# A nanobody against an SCP2 domain

Let us begin with a methionine. It sits on a helix of our target, an SCP2 domain-containing protein from a Planctomycetota bacterium, and three aromatic side chains of the starting nanobody gather around it. Every structure and outcome here is a prediction, with no binding measurement behind it.

Target sequence: MSDDLAAAFADLQSRYKPNVLDQELSFYFSLGDDPGQKWTARLTPEAMEFSRGKTEGCDVFLKTDEDLFLQLIRGQYKPSMMDFMSGKISSNDPLKLTLLKDCFSR

Starting nanobody: QVQLQESGGGLVQTGGSLRLSCKASGRFFRYFAMAWSRQAPGKQREFVASIRAVDDKTYYSGSVKGRFTVSRDNAKETVYLQMNDLKPEDSAVYYCAATFDLFFDGPGDDYDYWGRGTQVTVSS

Structure prediction before any mutation:
């Protein structure tokens, strides 16, 4: 499970588009019930960095289970407003997911 | 669960201007990319303009670029279409549409919610 997530973040990093963002944007991911499934990503105009664990003061959090997260970043899961209302996927700033999507090549 | 109501259509002379409004009902307006499409008789519905929620980035069809301006007011839950330098070929029913911002991929007709439309008629 964590091997799949590490590979997914490395894949995202390899597809990162520089100069799409004009400021840093940081994300905290809580992916499932396992406390070890917490991840931080820092997106800058130059690059993406990621690590296990929570970093204080991230701009955006995203909470969902691991399988849905993998489907989301692969374009296989299309969240509905009901999914956000029910907590199947949750975020303090769902709009920033659009910016996240902008940053990665297909 | 989102209802869209267009207004502001009517009859206008070539070269004139109109401003369309689309009022949304529902507490999730700020999460939606908003769009305008139009359909003239005997033609397929076509994309006109859109604005996404995260950063207000706008997109226009080539036929209206430079003449039409889309904008939004989240406090009023309203999207606008300012139409300048109108031509007879702009005559159509104009529809307001919405989809969740994350699904927005630019121009197209894959929107979750649609209004009932407002008629714009441009006389020569």
């Amino acid at each position: 499970m964590s091997d799949d997530l590490a590979a997914a973040f490395a894949d995202l990093q390899s597809r990162y588009k520089p100069n799409v963002l004009d400021q840093e944007l940081s994300f905290y991911f809580s992916l499932g019930d396992d406390p070890g499934q917490k991840w931080t990503a820092r997106l800058t105009p130059e690059a993406m960095e990621f690590s296990r664990g929570k970093t204080e003061g991230c701009d955006v959090f995203l909470k969902t289970d691991e399988d849905l997260f993998l489907q989301l970043i692969r374009g296989q899961y299309k969240p509905s407003m009901m999914d956000f209302m029910s907590g199947k996927i949750s975020s303090n700033d769902p709009l920033k997911l659009t910016l996240l999507k902008d940053c990665f090549s297909r | 669960q989102v209802q869209l109501q267009e207004s502001g259509g009517g009859l206008v002379q070539t070269g004139g201007s109109l401003r369309l409004s689309c009022k949304a009902s529902g507490r999730f307006f700020r999460y939606f990319a908003m769009a305008w499409s139009r359909q003239a008789p005997g033609k397929q519905r076509e994309f006109v303009a859109s604005i996404r929620a995260v950063d207000d980035k706008t997109y226009y069809s080539g036929s209206v670029k430079g003449r039409f301006t889309v904008s939004r007011d989240n406090a009023k839950e309203t999207v606008y279409l300012q139409m300048n330098d109108l031509k007879p070929e702009d005559s159509a029913v104009y529809y307001c549409a919405a989809t969740f911002d994350l699904f927005f991929d630019g121009p197209g007709d894959d929107y979750d919610y649609w209004g009932r439309g407002t008629q714009v008629t441009v006389s020569s």

Numbering runs sequentially along each chain, with no antibody scheme. Our methionine is target Met81, touched by nanobody Phe28, Tyr31 and Phe100. Nearby, the nanobody's CDR2 and CDR3 loops meet a helical stretch from target Pro94 to Asp102. Every substitution is in the nanobody, and each variant is built on and compared with the reference, the best design so far.

## The three loops at the helical face

We first combine Val54Thr in CDR2 with Leu102Ser in CDR3, and predicted affinity is much lower. In the reference, Val54 lies against target Leu95, Thr98 and Leu99, while Leu102 touches target Pro79, Leu97 and Lys101. Both substitutions put a hydroxyl where hydrocarbon meets a largely nonpolar surface. That is a plausible cost, but the variant cannot be placed reliably, and we cannot divide the blame.

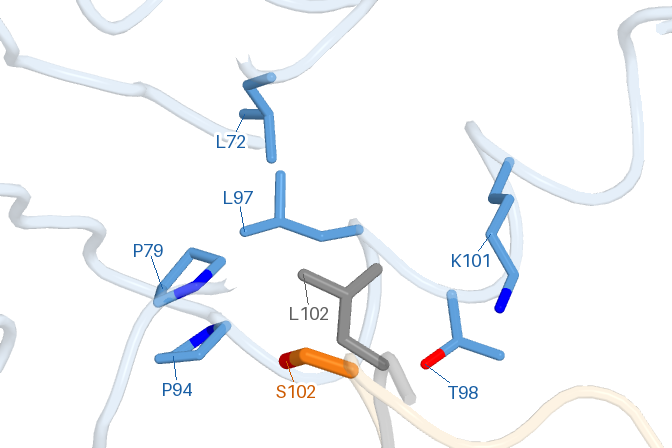
Leu102Ser laid onto the reference pose near target Pro79, Leu97 and Lys101, with the old side chain gray, the new one orange and target residues blue. In every panel, a dashed line is a polar contact in that particular model; the description keeps to bonds found in a majority of the models.

With Arg30Tyr in CDR1, predicted affinity is again far lower, and no dependable pose emerges. Arg30 only grazes target Leu95, so its contacts do not explain a loss this large.

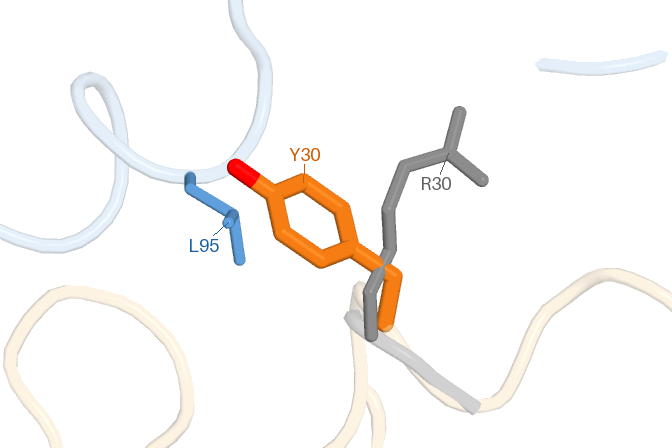
Arg30Tyr beside target Leu95.

Next is Asp56Gly in CDR2. Predicted affinity is higher, and this becomes the reference. Neither residue holds a steady contact with the target, yet the interface rearranges. Nanobody Phe100 gains a backbone-to-backbone hydrogen bond with target Met81 and leaves target Phe84. Nanobody Arg52 settles against target Thr98, while Phe28 and Asp101 let go of target Met81 and Leu95, respectively. Nanobody Asp55 also comes close to the like charge of target Asp102. Glycine permits backbone angles that other residues resist, so the benefit may come from a better-seated loop, or from shedding a negative charge.

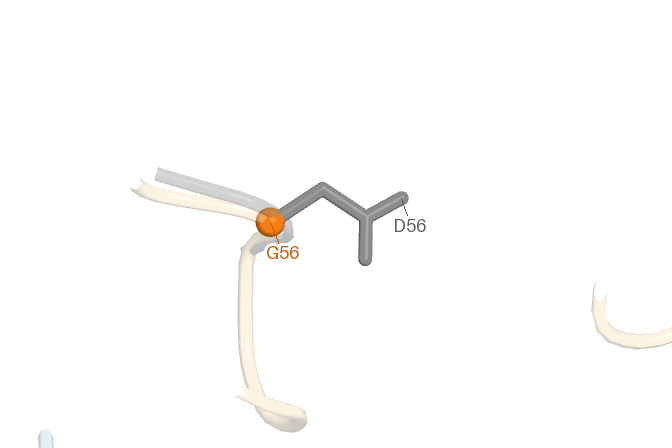
Asp56Gly, with no target residue near enough to draw.

Pairing Ala53Val in CDR2 with Phe103Ser in CDR3 gives much lower predicted affinity and an uncertain pose. Ala53 rests on target Leu95, and the Phe103 ring now lies among target Leu72, Pro79, Leu97 and the long side chain of Lys101. Valine could crowd the first spot, and serine would leave the second largely empty. Either could account for the result.

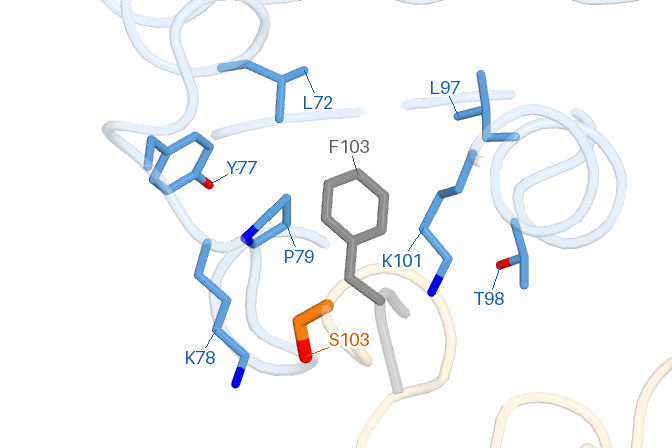
Phe103Ser among target Leu72, Pro79, Leu97 and Lys101.

What about Leu102Phe? Predicted affinity is far lower. In this reference, Leu102 is surrounded by target Pro79, Ser80, Met81, Phe84, Pro94, Leu95 and Leu97, and its backbone hydrogen-bonds to target Pro79 and Thr98. The variant has no trustworthy pose, but we can infer that such an enclosed spot may suit a branched leucine better than a broad, rigid ring.

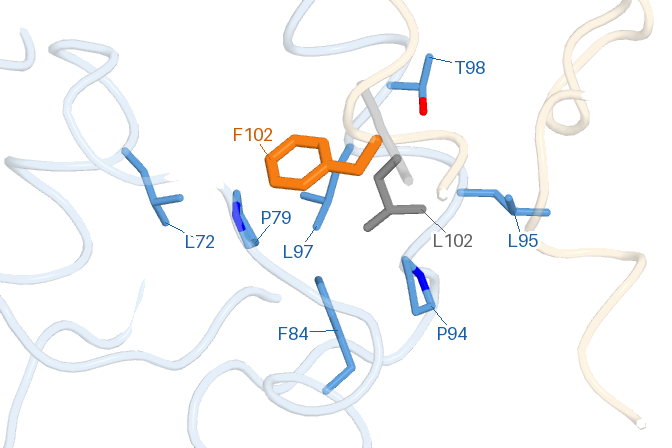
Leu102Phe among target Pro79, Phe84, Pro94, Leu95 and Leu97.

Now take Phe28Met in CDR1 together with Asp101Arg in CDR3. The pair has higher predicted affinity, and both are carried forward. Met28 lies on target Met85, as the phenylalanine did, and Arg101 only brushes target Pro79 and Ser80, as the aspartate did. A more flexible side chain or the reversed charge might help, but the contacts offer no explanation, and neither substitution is tested alone.

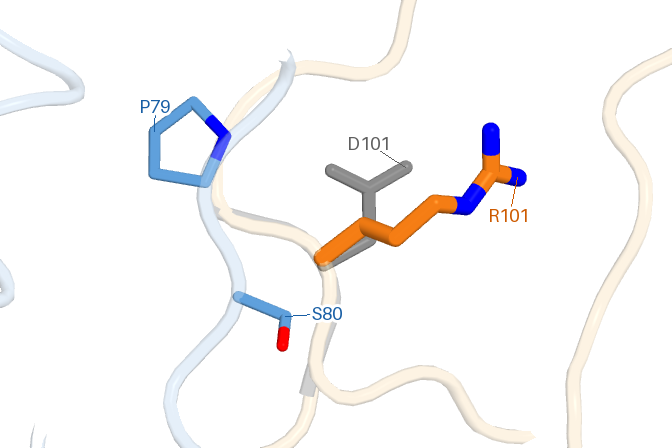
Asp101Arg beside target Pro79 and Ser80.

## CDR3 between target Met81 and Leu97

For Phe103Leu, predicted affinity is lower. The reference ring touches target Leu72, Pro79, Leu97, Thr98 and Lys101, and leucine loses Leu72 and Thr98. Elsewhere, nanobody Leu102 gains contact with target Pro94, and nanobody Asp105 approaches the like charge of target Asp102. Leucine is still hydrophobic, but it seems too small to span this hollow.

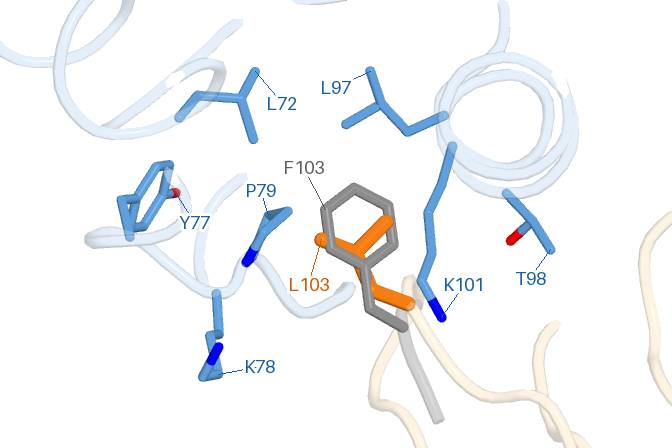
Phe103Leu with target Leu72, Pro79, Leu97, Thr98 and Lys101.

Phe100Tyr with Phe103Ile brings a much lower predicted affinity, and the pose is unresolved. Phe100 lies on target Met81 and Met82, and tyrosine adds a polar hydroxyl near those nonpolar side chains. Isoleucine, like leucine, offers less surface than the ring at 103. The preceding variant makes that position a suspect, though it does not clear the tyrosine.

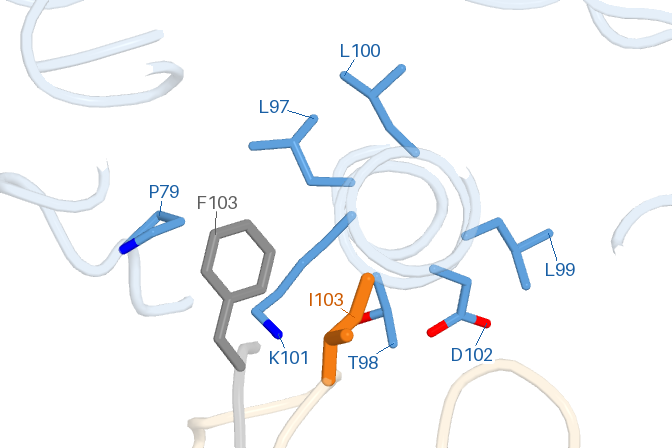
Phe103Ile laid onto the reference pose near target Pro79, Leu97 and Lys101.

With Phe100Ile alone, predicted affinity is essentially unchanged, so the reference stays. Isoleucine keeps the backbone hydrogen bond to target Met81 and the contact with Met82, while its packing moves from target Met81 to Ser80. Apparently this position does not need an aromatic ring.

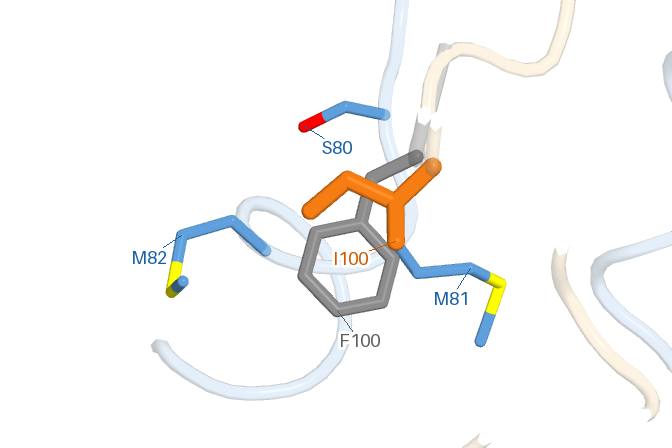
Phe100Ile beside target Ser80, Met81 and Met82.

Its isomer gives us Phe100Leu, for which predicted affinity is higher. This is our new reference. Leucine keeps the backbone hydrogen bond and touches both target Met81 and Met82, as phenylalanine did, while nanobody Leu102 loses contact with target Ser80. The contacts alone do not explain the gain. Perhaps leucine, which branches farther from the backbone than isoleucine and is less bulky than phenylalanine, nests more comfortably against the methionines.

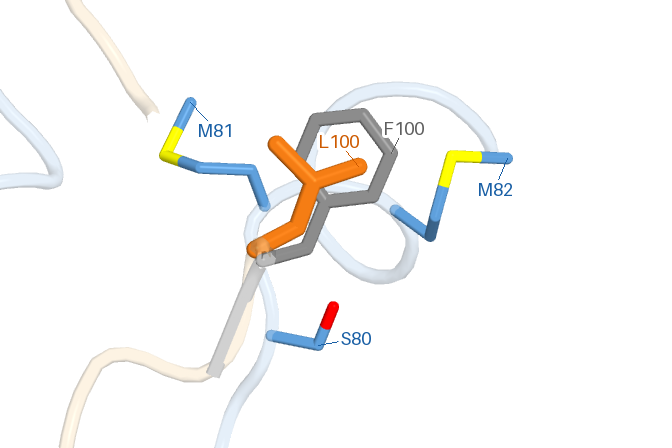
Phe100Leu beside target Ser80, Met81 and Met82.

We then try Tyr31Phe in CDR1 with Phe103Pro, and predicted affinity is far lower, with no reliable placement. Tyr31 spans target Met81 and Leu95, and phenylalanine preserves its ring. Proline is the more drastic change, since it both removes the aromatic side chain at 103 and constrains the CDR3 backbone. It is the likelier cause, although the pair cannot establish that.

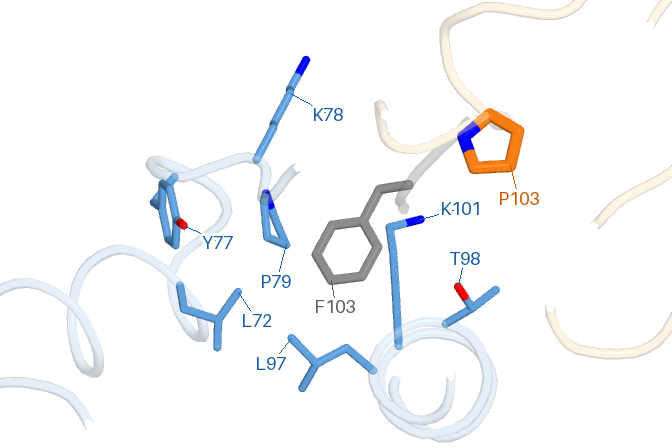
Phe103Pro laid onto the reference pose near target Leu72, Pro79 and Leu97.

Phe103Met, by itself, also has much lower predicted affinity. Methionine reaches target Leu72, Pro79, Leu97 and Lys101, but misses Thr98. The pose shifts, and neighboring nanobody Leu102 loses its contact with target Leu97. Reach is apparently not enough: a flat, rigid ring may brace this part of the loop in a way that a flexible chain cannot.

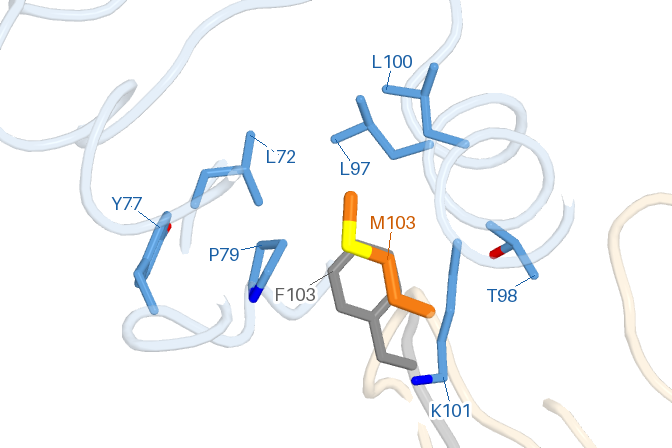
Phe103Met with target Leu72, Pro79, Leu97 and Lys101.

Combine Leu100Ile with Phe103Ser, and predicted affinity is much lower, with the pose in doubt. We have already seen leucine compare favorably with isoleucine against the target's methionines. Serine, meanwhile, is small and polar, a poor match for the hollow by target Leu72 and Leu97. Both probably contribute.

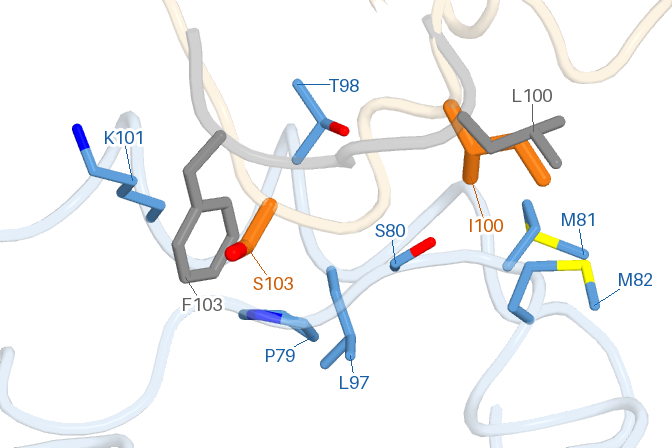
Leu100Ile and Phe103Ser laid onto the reference pose near target Pro79, Met81, Met82 and Leu97.

The variant with Tyr31Phe and Phe103Met comes out far lower in predicted affinity. Phe31 keeps the tyrosine's contacts with target Met81 and Leu95. Met103, however, holds only target Pro79 and Lys101, giving up Leu72, Leu97 and Thr98. Since this methionine is costly alone, we need not invoke the missing hydroxyl at 31.

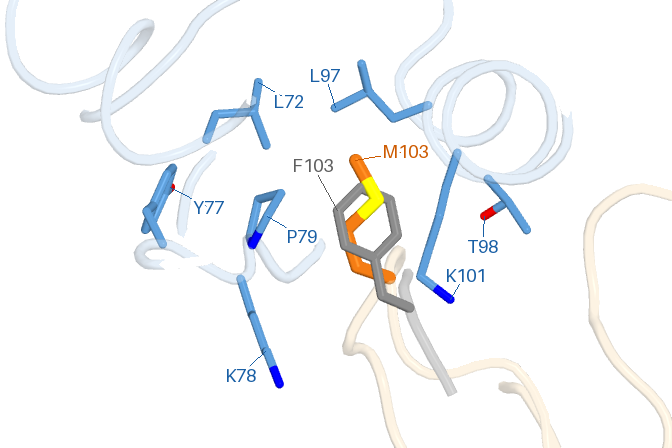
Phe103Met with target Leu72, Pro79, Leu97, Thr98 and Lys101.

## Around target Leu95

Back in CDR1, Arg30Lys leaves predicted affinity about where it was, and we keep arginine. Lysine skims target Leu95 just as arginine does. Set beside the earlier tyrosine, this suggests a preference for a flexible, positively charged side chain, although no direct contact tells us why.

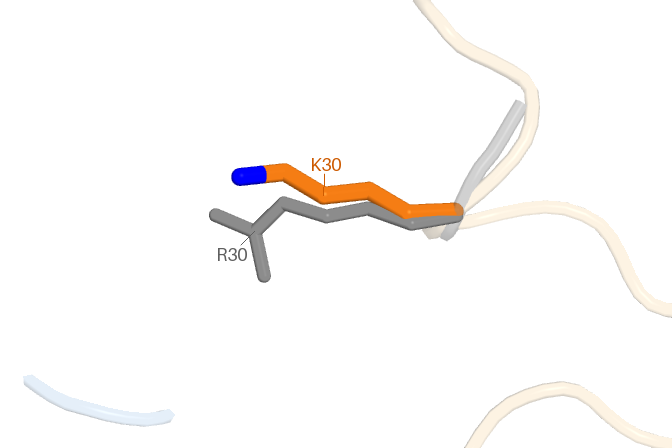
Arg30Lys, with no target residue near enough to draw.

For Val54Phe in CDR2, predicted affinity is much lower. The ring keeps target Leu95 and Leu99 but trades Thr98 for Lys96. Its neighbors lose contacts too: nanobody Arg52 leaves target Thr98, nanobody Ala53 leaves target Leu95, and nanobody Leu102 loses its backbone hydrogen bond to target Thr98. The extra bulk seems to prop the nanobody away from the helix.

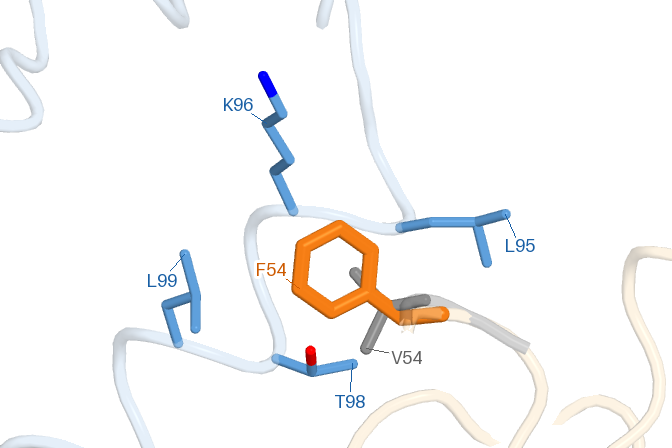
Val54Phe against target Leu95, Lys96, Thr98 and Leu99.

We revisit Leu102Phe in the current reference, and predicted affinity is once more far lower. This time there is a pose to inspect. Phenylalanine keeps all of leucine's packing partners and both backbone hydrogen bonds, and it adds target Ser80. So the contacts do not account for the loss. Crowding is a reasonable guess, because touching more residues need not mean fitting them better.

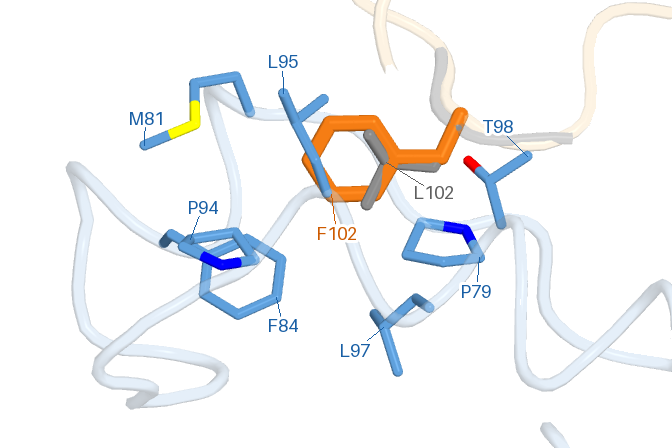
Leu102Phe among target Pro79, Met81, Phe84, Pro94, Leu95 and Leu97.

Tyr31Trp together with Phe103Gln yields much lower predicted affinity and no credible pose. Tryptophan enlarges the ring lying across target Met81 and Leu95, while glutamine puts a polar amide into the mostly nonpolar hollow at 103. This variant alone cannot separate the two effects.

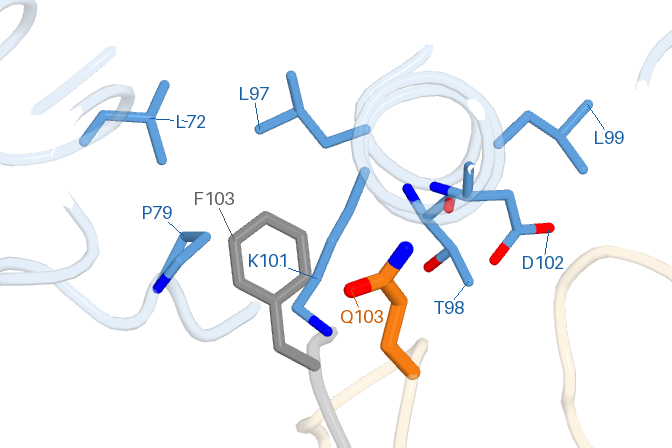
Phe103Gln laid onto the reference pose near target Leu72, Pro79 and Leu97.

With Tyr31Trp on its own, predicted affinity is practically the same as the reference's, and tyrosine stays. Tryptophan keeps target Met81 and Leu95 and extends to Met85. Nanobody Val54 also gains target Lys96, and nanobody Asp55 is no longer close to target Asp102, all without a clear net benefit. Position 31 appears to have room for a larger ring, which points to glutamine as the problem in the previous pair.

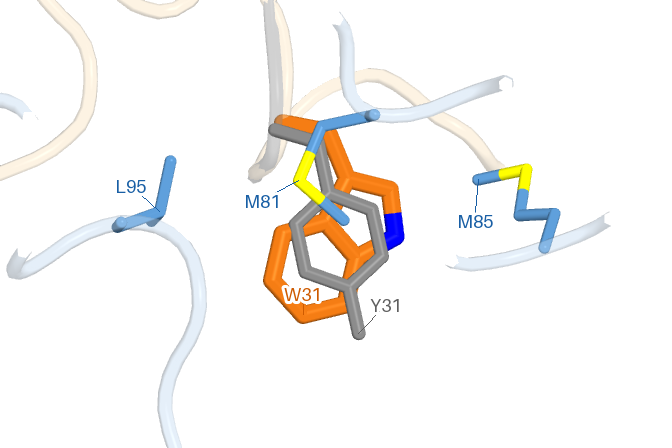
Tyr31Trp against target Met81, Met85 and Leu95.

## The interface as a whole

The best design carries Phe28Met, Asp56Gly, Phe100Leu and Asp101Arg. Its predicted affinity is much higher than that of the starting nanobody, and its interface is modelled with confidence.

Final nanobody: QVQLQESGGGLVQTGGSLRLSCKASGRMFRYFAMAWSRQAPGKQREFVASIRAVDGKTYYSGSVKGRFTVSRDNAKETVYLQMNDLKPEDSAVYYCAATLRLFFDGPGDDYDYWGRGTQVTVSS

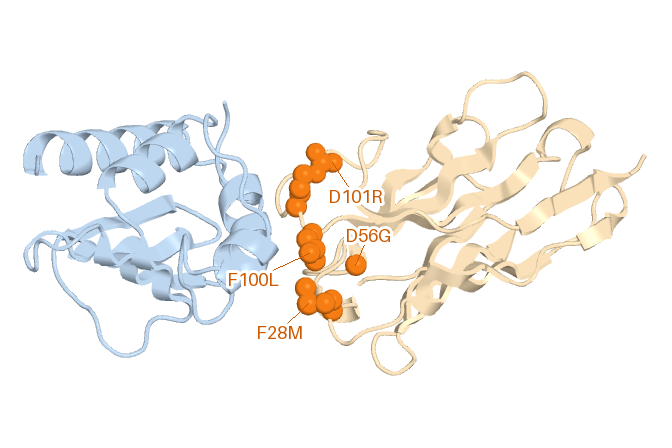
The final complex, with the target pale blue, the nanobody pale orange and the side chains that differ from the start as orange spheres.

So what does this target want? The predictions favor a CDR3 with closely fitted hydrophobic side chains. They favor leucine at 100 against target Met81 and Met82, leucine at 102 among target Pro79, Met81, Phe84, Pro94, Leu95 and Leu97, and phenylalanine at 103, reaching from target Leu72 to Thr98 and Lys101. Backbone hydrogen bonds to target Pro79, Met81 and Thr98 accompany that packing.

In CDR2, the favored design has compact Ala53 and Val54 against target Leu95, a salt bridge from Arg52 to target Asp102, and glycine at 56. In CDR1, tyrosine or tryptophan serves at 31, and arginine or lysine at 30. Met28 and Arg101 are supported only as a pair.

The predictions argue against phenylalanine at 54 or 102, tyrosine at 30, and every replacement tried for the ring at 103. Small polar side chains at 54 and 102 also look unpromising, though they are tried only together. Above all, they favor matching each hydrophobic side chain to the size and shape of its spot on the target.